Biochemist: A proline stands at the start of a helix in the middle of this site, with a lysine beside it. The target is a helix-hairpin-helix DNA-binding motif class 1 domain-containing protein from candidate division Zixibacteria, possibly just one domain of it.

Target sequence: MSNSQNENRSQDPEFRTSSIHQNPRKKKIDLNSASASELQLLPQIGPALSQRIIDYRKTKGKFQKIEDLMKVSGIGPKTFEKIKDLIIVK

Starting antibody Fv: VH: QVQLQQSAAELARPGASVKMSCKASGYTFTSYFMHWIKQRPGQGLEWIGYILASIDLTEYNQKFRDKTTLTADKSSSTAYMQLSSLTSEDSAVYYCARMGLTSLSFDYWGQGTLVTVSA VL: QAVVTQESALTTSPGETVTLTCRSSTGAITDEITVNWVQEKPDHLFTGLIGGENKRVPGVPARFSGSLIGDKAALTITGAQTEDEAIYFCALQHENGVVFGGGTKLTVL

Structure prediction before any mutation:
């Protein structure tokens, strides 16, 4: 639904997103700064995987490309395909 | 015209190693998974593993982890598979097949490399 | 490890609709599993037919379609043709690997 045209003050994910007319860009989750709870907004990313993502960036350094997410244990091609358009590396 | 050209047949003795190649053309080599698959005579297909060269990621079927090494040369758009400690069970045709990150399809396959291990 | 089972052989005739199936020993095949269908023609000629979300590989004729039917994955050929005589493999893609079915030899008489 075109929520952006309503100009309500809400910025929650459900309100702002629908179809958006077009909208400015959809906001993506930054792998290098997102909290565990923000990461859990991603499809198929639960508490265990979100913590593994955080542990990866703490021990192996910042993600350089979104594809690096597949180096995290438990994240393979299918999960990556589902989330690749929802994430960014800043 | 995507093409995967595999190296010639190999004849080897038990205990030896062989290294085969899969040269890709007609697409951006580093942007696709390259999978390796084994087919023994009269048997089906076994998945060996894949490499994604853009990030140097390899994944292996547990059965083949101590048998195989997957590598790639970005400058020549070529994937490699090395088989070590050969036995008669390694006699097979080995294929490379690419897989798109979005399509998740095994769309193009090489012609296969026959490996024969004889005592 | 999962065992993926397909019919060993099926026979059809030109113009008929035939459905090949693919089942997993570990349970129902759901949309959480990426299913591929691959065709093998003589002299080890492999080509992809169906990939993720049951989408046809570009260039594959529209008579080929993939679906989930009950607990199984299925490849349906609507209006089979003589050139469809081949061996057909399904592949189930999990996060930690791929398992191929044993293959179905399709004969078109």
């Amino acid at each position: 639904m075109s929520n952006s045209q309503n100009e309500n003050r809400s910025q929650d994910p459900e309100f702002r997103t629908s179809s958006i007319h077009q909208n400015p860009r959809k906001k993506k989750i930054d792998l290098n700064s997102a909290s565990a709870s923000e990461l859990q907004l991603l499809p198929q990313i639960g508490p265990a995987l979100s913590q593994r993502i955080i542990d990866y960036r703490k021990t192996k350094g910042k993600f350089q490309k979104i594809e690096d997410l597949m180096k995290v244990s438990g994240i393979g091609p299918k999960t990556f395909e589902k989330i690749k358009d929802l994430i960014i590396v800043k | 015209q995507v093409q995967l050209q595999q190296s010639a047949a190999e004849l080897a003795r038990p205990g030896a190693s062989v290294k085969m190649s899969c040269k890709a053309s007609g697409y951006t080599f580093t942007s696709y998974f390259m999978h390796w698959i084994k087919q023994r005579p009269g048997q089906g297909l076994e998945w060996i593993g894949y490499i994604l060269a853009s990030i140097d990621l390899t994944e292996y079927n547990q059965k083949f982890r101590d048998k195989t090494t997957l590598t790639a040369d970005k400058s020549s758009s070529t994937a490699y598979m090395q088989l070590s400690s050969l036995t008669s069970e390694d006699s097979a045709v080995y294929y490379c097949a690419r897989m798109g990150l979005t399509s998740l399809s095994f769309d193009y396959w090489g012609q296969g490399t026959l490996v024969t291990v004889s005592a | 490890q999962a065992v993926v089972t397909q019919e060993s052989a099926l026979t059809t005739s030109p113009g008929e609709t035939v459905t090949l199936t693919c089942r997993s020993s570990t349970g129902a095949i759901t949309d959480e599993i990426t299913v591929n269908w691959v065709q093998e023609k003589p002299d080890h000629l492999f080509t992809g037919l169906i990939g993720g979300e049951n989408k046809r590989v570009p260039g594959v004729p529209a008579r080929f379609s993939g679906s989930l039917i009950g607990d199984k994955a299925a490849l349906t050929i609507t209006g089979a043709q003589t050139e469809d005589e081949a061996i057909y493999f399904c592949a189930l893609q999990h996060e930690n690997g791929v398992v191929f079915g044993g293959g179905t030899k399709l004969t078109v008489l």

Structural biologist: The structures and binding effects here are all computed, not measured. Numbering runs sequentially along each chain. Antibody residues are called heavy or light, and the rest belong to the target. Each design modifies the best design so far.

Biochemist: What does heavy Phe33Tyr/Ser54Arg/Thr102Ser with light Thr34Leu do?

Structural biologist: Heavy Phe33 rests on Met70 and Pro77. Heavy Ser54 has a backbone hydrogen bond with Lys65, while heavy Thr102 bonds to Lys84 and light Thr34 to Lys78. Predicted binding is much weaker. No reliable arrangement of the complex emerges, so the cause is unclear.

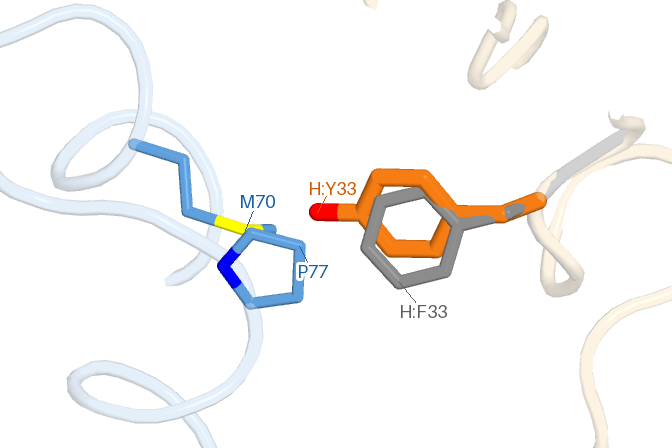
Heavy Phe33Tyr near Met70 and Pro77, with the old side chain gray, the new one orange and target residues blue. Here and below, any dashes link polar atoms that lie close in one sampled model; a bond that most other predictions lack is treated as absent in the text.

Biochemist: And heavy Leu52Phe/Ser54Lys/Thr102Ser with light Asn96His?

Structural biologist: Heavy Leu52 grazes Met70, heavy Ser54 and Thr102 bond to Lys65 and Lys84, and light Asn96 has no steady partner. This is predicted to bind better and becomes the best design so far. Heavy Phe52 lies against Glu67 and Met70, heavy Lys54 forms a salt bridge with Glu67, and heavy Ser102 keeps the Lys84 bond. Light His96 bonds to the Gly74 backbone. Fuller packing and paired charges probably both contribute.

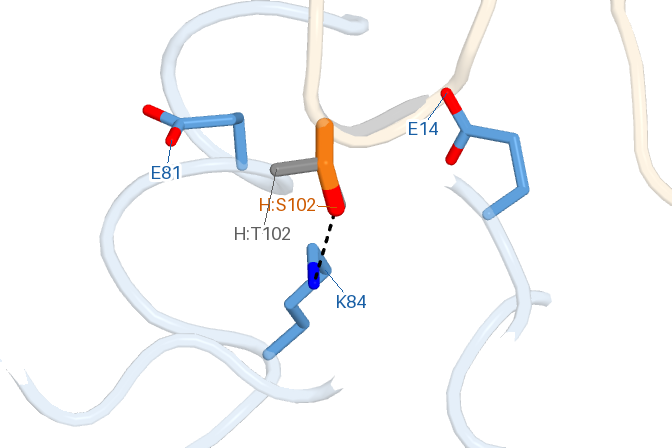
Heavy Thr102Ser with Glu14, Glu81 and Lys84.

Biochemist: What about heavy Tyr50Asn/Ser103Asn/Leu104Lys with light Thr34Ile?

Structural biologist: Heavy Tyr50 touches Pro77, and heavy Leu104 spans Pro77, Lys78 and Glu81. Heavy Ser103 is free of the target, and light Thr34 now only brushes Lys78. Predicted binding is sharply reduced, with no trustworthy placement. Polar replacements may deprive the proline of its nonpolar cover.

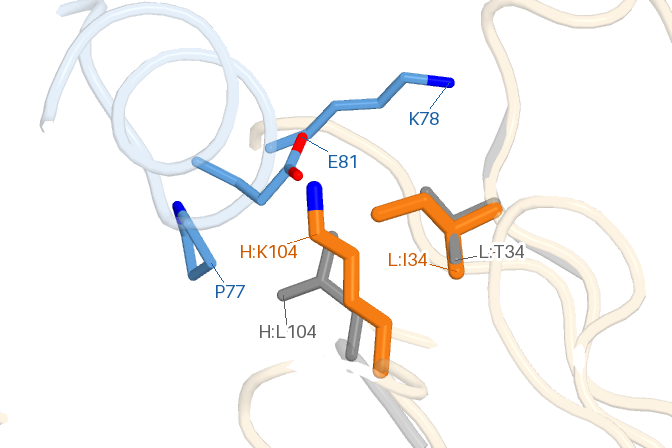
Heavy Leu104Lys and light Thr34Ile near Pro77, Lys78 and Glu81.

Biochemist: Heavy Leu104Met with light Glu32Asp?

Structural biologist: Besides that leucine's contacts, light Glu32 has a backbone hydrogen bond with Lys78. The pair is expected to hurt. Heavy Met104 retains only Pro77, light Asp32 scarcely reaches Lys78, and heavy Met99 leaves Pro77. Leucine's branched shape may fit this helix face better.

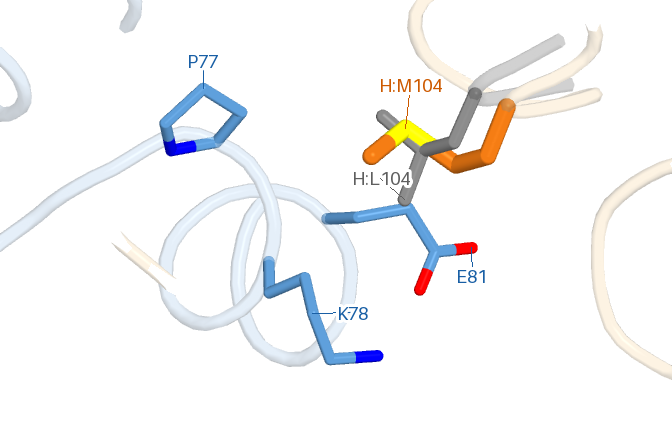
Heavy Leu104Met beside Pro77, Lys78 and Glu81.

Biochemist: How does heavy Leu57Thr/Leu101Tyr fare?

Structural biologist: These leucines meet Met70 and Phe80, respectively. The design is predicted to bind far worse, and its position is uncertain. Threonine may be too short for its hydrophobic partner, or tyrosine too bulky.

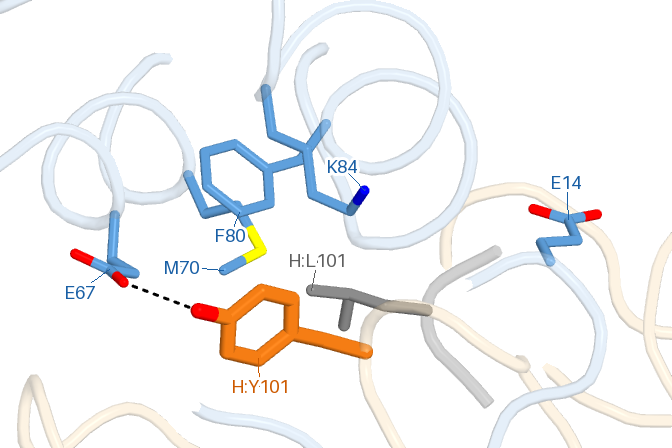
Heavy Leu101Tyr with Met70, Phe80 and Lys84.

Biochemist: Take heavy Phe29Trp/Lys54Pro/Leu104Val with light Glu95Lys.

Structural biologist: Heavy Phe29 has no stable contact, heavy Lys54 pairs with Glu67, and heavy Leu104 covers Pro77, Lys78 and Glu81. Light Glu95 hydrogen-bonds to Thr79 and the Gly76 backbone. Predicted binding is much weaker, without a dependable structure. Proline cannot make the salt bridge, and lysine cannot accept glutamate's hydrogen bonds, so either could matter.

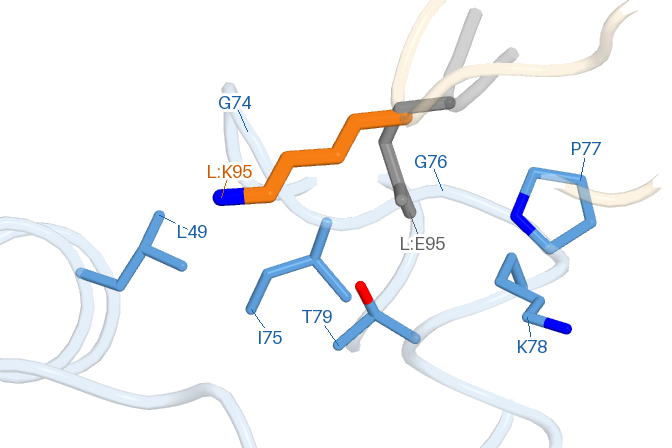
Light Glu95Lys near Gly76, Pro77, Lys78 and Thr79.

Biochemist: What happens with heavy Gly26Lys/Tyr32Leu/Leu101Gln/Ser102Thr?

Structural biologist: The first two positions lack steady contacts, while heavy Leu101 sits on Phe80 and heavy Ser102 bonds to Lys84. These substitutions are expected to hurt badly. The antibody shifts, heavy Gln101 just skims Glu81, and heavy Thr102 finds no partner. A polar amide probably suits Phe80 poorly.

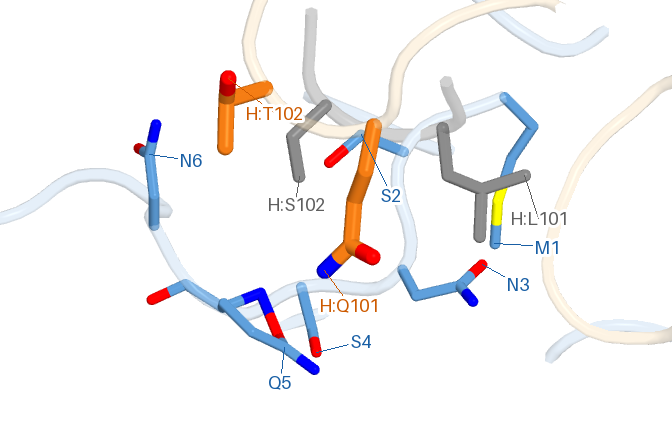
Heavy Leu101Gln/Ser102Thr with target residues Met1 through Asn6.

Biochemist: And heavy Tyr27Arg/Phe33Leu/Tyr50Ser?

Structural biologist: Heavy Tyr27 does not engage the target, but heavy Phe33 and Tyr50 share Pro77, and the phenylalanine also reaches Met70. Predicted binding is greatly reduced. Heavy Leu33 keeps only Pro77, heavy Arg27 and Ser50 touch nothing steadily, and heavy Leu101 trades Phe80 for Met70. Smaller side chains seem to underfill this patch.

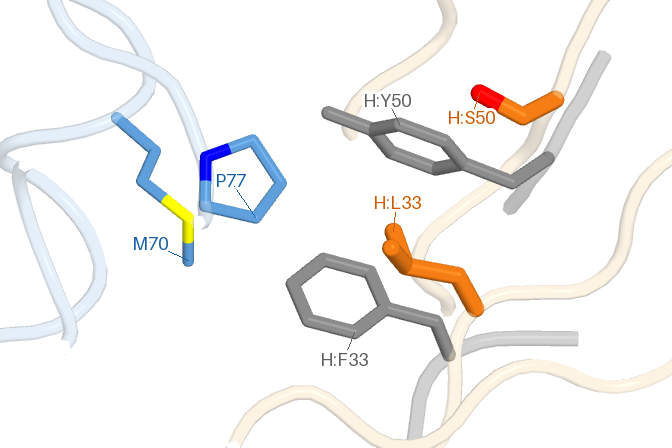
Heavy Phe33Leu/Tyr50Ser beside Met70 and Pro77.

Biochemist: What of heavy Tyr32His/Ile55Val/Leu57Thr?

Structural biologist: Heavy Tyr32 has no regular partner, heavy Ile55 lies along Glu67, Asp68 and Lys71, and heavy Leu57 meets Met70. This is predicted to bind much worse. Heavy Val55 preserves its contacts, but heavy Thr57 hardly reaches Met70, and light Asp31 loses its backbone bond with Lys78. Both designs with that threonine fare poorly, suggesting Met70 needs a longer nonpolar neighbor, though neither isolates it.

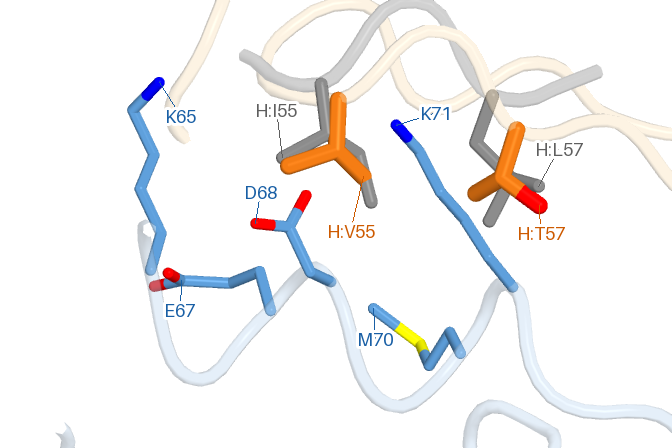
Heavy Ile55Val/Leu57Thr with Glu67, Asp68, Met70 and Lys71.

Biochemist: Consider heavy Thr28His/Gly100Thr with light Ile33Tyr/His96Gly.

Structural biologist: Neither heavy residue holds the target. Light Ile33 brushes Lys78, and light His96 bonds to Gly74. Predicted binding is weaker. Heavy His28 picks up Asp12 and Phe15, but light Gly96 loses Gly74, and heavy Ser102 swaps Lys84 for Glu14. Contacts near the target's N-terminus apparently do not offset losses at the main site.

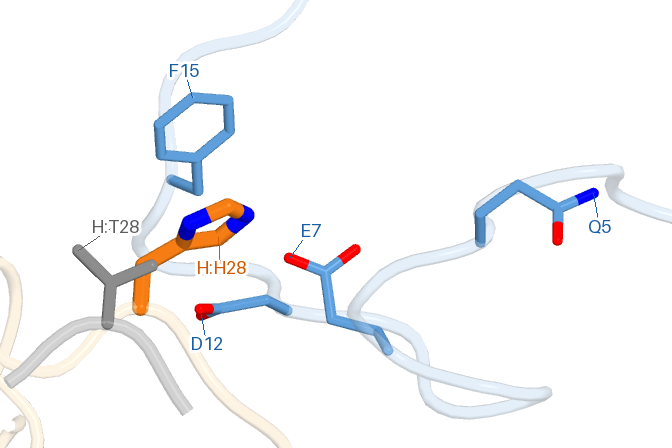
Heavy Thr28His near Asp12 and Phe15.

Biochemist: Heavy Ser102Leu with light Asp31Gly/Glu53His?

Structural biologist: Heavy Ser102 bonds to Lys84, light Asp31 uses its backbone to hold Lys78, and light Glu53 sits near the like-charged Glu81. Predicted binding is reduced. Light His53 gains a hydrogen bond to Glu81, but light Gly31 loses Lys78, and heavy Leu102 merely leans on Met1 and Lys84. Losing polar bonds may outweigh relieving the repulsion.

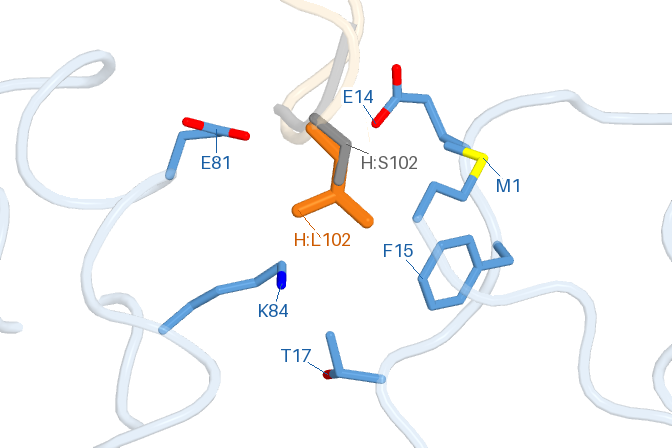
Heavy Ser102Leu with Met1, Glu81 and Lys84.

Biochemist: How about heavy Ser102Asp with light Asp31Ser?

Structural biologist: The bonds to Lys84 and Lys78 are again the ones involved. Predicted binding is essentially unchanged, so the best design so far stays. Heavy Asp102 forms a salt bridge with Lys84, while light Ser31 lets go of Lys78. Gain and loss may cancel, or both may be small.

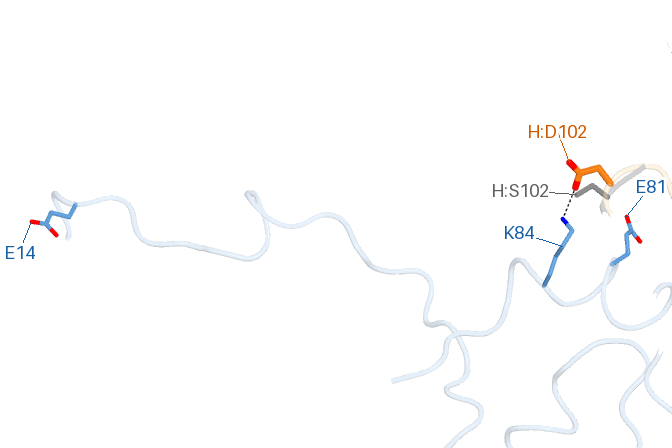
Heavy Ser102Asp near Glu81 and Lys84.

Biochemist: What comes of heavy Ser31Trp/Ile55Arg/Leu104Tyr with light His96Leu?

Structural biologist: Heavy Ser31 is unengaged. Heavy Ile55 lines Glu67, Asp68 and Lys71, heavy Leu104 covers Pro77, Lys78 and Glu81, and light His96 holds Gly74. Predicted binding is far weaker, and the complex cannot be placed with confidence. The larger side chains may crowd the interface, even though arginine's charge could suit the nearby acids.

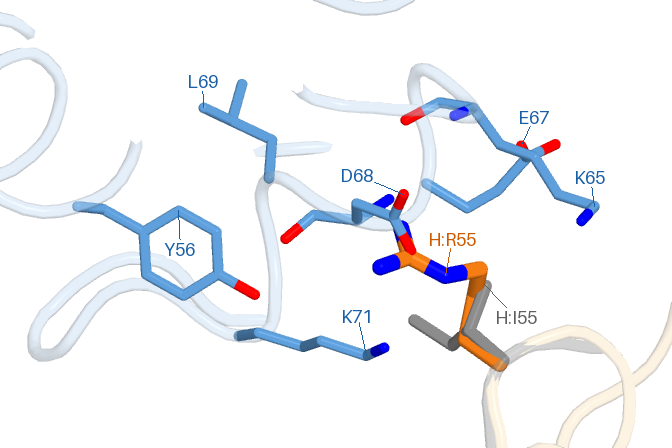
Heavy Ile55Arg with Glu67, Asp68 and Lys71.

Biochemist: And heavy Tyr27Leu/Gly100His?

Structural biologist: Neither original residue has a lasting target contact. The pair is expected to hurt considerably. The replacements make none either, while heavy Met99 loses Pro77 and heavy Ser102 loses Lys84. Direct contacts explain little here, but replacing glycine might reshape heavy CDR3.

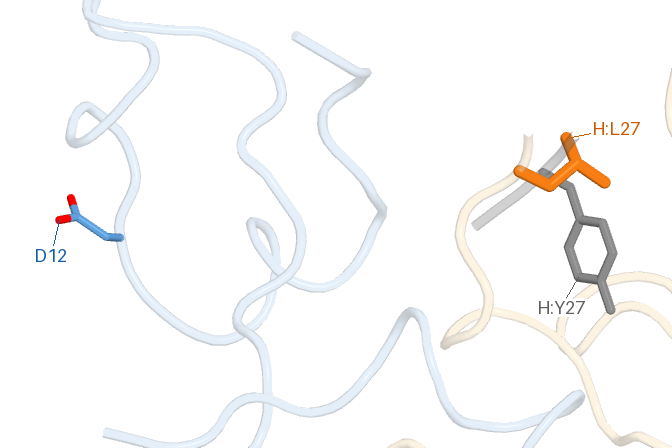
Heavy Tyr27Leu with Asp12.

Biochemist: What does heavy Tyr32Gln/Leu101Ile do?

Structural biologist: Heavy Tyr32 is off the interface, and heavy Leu101 rests on Phe80. Predicted binding is improved, making this the best design so far. Heavy Ile101 keeps Phe80, heavy Gln32 stays unengaged, and light Glu95 gains contact with Ile75. Isoleucine preserves the aliphatic character that tyrosine and glutamine lack, but the contacts do not reveal which substitution helps.

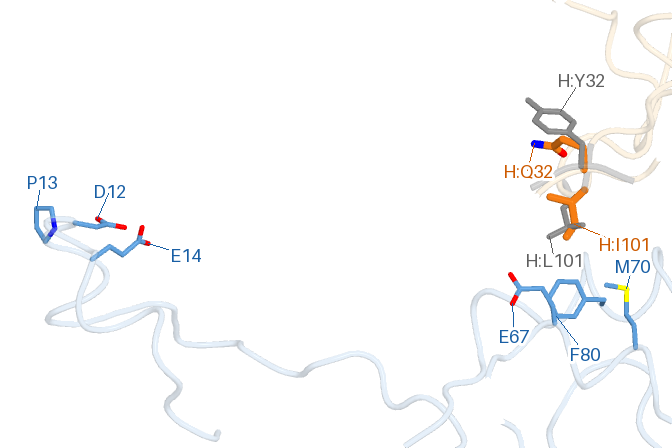
Heavy Tyr32Gln/Leu101Ile with Glu14, Met70 and Phe80.

Biochemist: What about light Glu53Tyr/Asn54Phe/Gly97Leu?

Structural biologist: Light Glu53 faces the negative Glu81, and the other two have no steady partners. This is predicted to bind better and is carried forward. Light Tyr53 lies against Lys78 and hydrogen-bonds to Glu81, while light Phe54 and Leu97 remain unengaged. The antibody shifts, so light Asp31 forms salt bridges with Lys78 and Lys82, and heavy Tyr50 and Met99 leave Pro77. Replacing repulsion with a bond plausibly helps, although histidine makes such a bond in a design that fares worse. The ring's added packing may matter too.

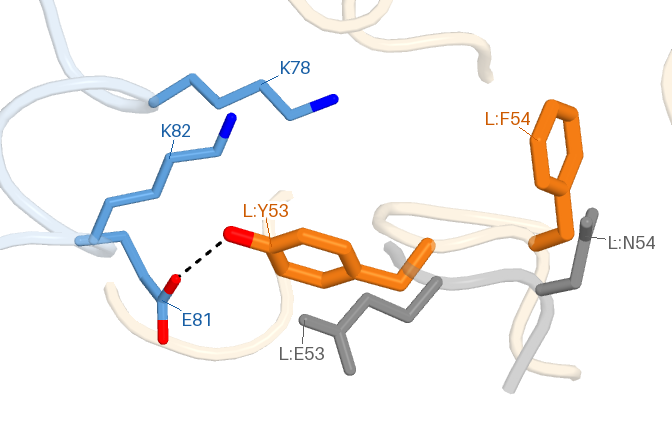
Light Glu53Tyr/Asn54Phe near Lys78, Glu81 and Lys82.

Biochemist: And light Asp31Tyr/Thr34Trp?

Structural biologist: Light Asp31 now pairs with Lys78 and Lys82, while light Thr34 grazes Lys78. Predicted binding is much weaker. Light Tyr31 has no salt bridges, and light Trp34 presses on Pro77 and Lys78 as the antibody shifts and heavy Leu104 loses both. The tryptophan may be displacing a well-fitted leucine.

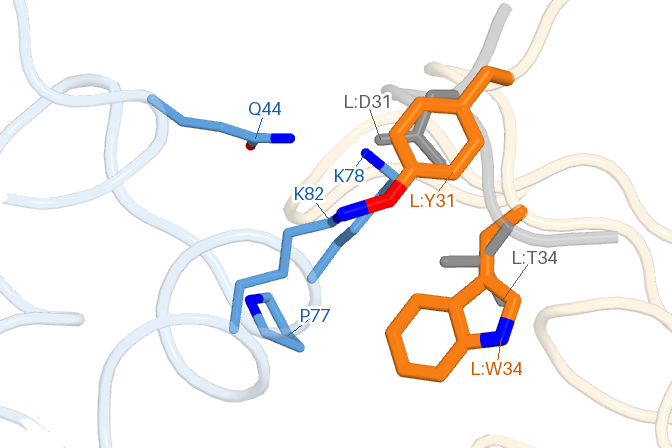
Light Asp31Tyr/Thr34Trp with Pro77, Lys78 and Lys82.

Biochemist: Which design is best overall?

Structural biologist: The one combining heavy Tyr32Gln/Leu52Phe/Ser54Lys/Leu101Ile/Thr102Ser with light Glu53Tyr/Asn54Phe/Asn96His/Gly97Leu. It is predicted to bind far better than the start, with a confidently modelled interface.

Its sequence: VH: QVQLQQSAAELARPGASVKMSCKASGYTFTSQFMHWIKQRPGQGLEWIGYIFAKIDLTEYNQKFRDKTTLTADKSSSTAYMQLSSLTSEDSAVYYCARMGISSLSFDYWGQGTLVTVSA VL: QAVVTQESALTTSPGETVTLTCRSSTGAITDEITVNWVQEKPDHLFTGLIGGYFKRVPGVPARFSGSLIGDKAALTITGAQTEDEAIYFCALQHEHLVVFGGGTKLTVL

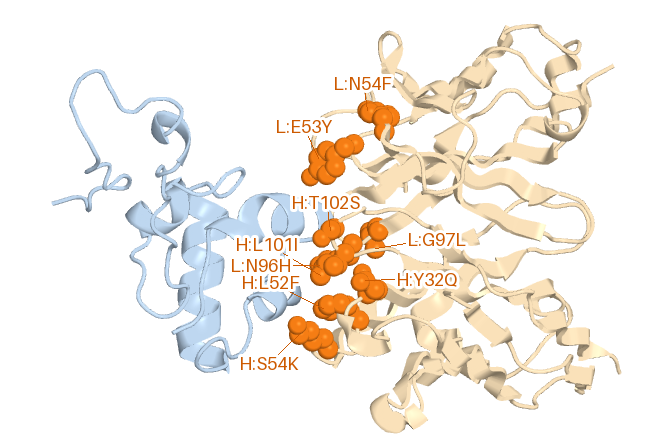
The whole final complex, with the target pale blue, the antibody pale orange and side chains that differ from the start as orange spheres.

Biochemist: So what does this target want from a binder?

Structural biologist: The predictions favor close nonpolar cover over Met70, Pro77 and Phe80. Heavy Phe33 and Phe52 supply rings, and heavy Ile55, Leu57, Ile101 and Leu104 supply branched aliphatic chains.

Around that core, they favor complementary polar groups: heavy Lys54 for Glu67, a small hydrogen-bonding residue at heavy 102 for Lys84, light Asp31 for Lys78 and Lys82, and light Tyr53 for Glu81. Light His96 bonds to the target backbone, finally at Met70 and Ile75.

They disfavor shrinking the core residues or making them polar, replacing heavy Leu104 or Gly100, adding bulk at light 34, and probably leaving an acid opposite Glu81. Because the substitutions come in groups, each single-position preference remains an inference.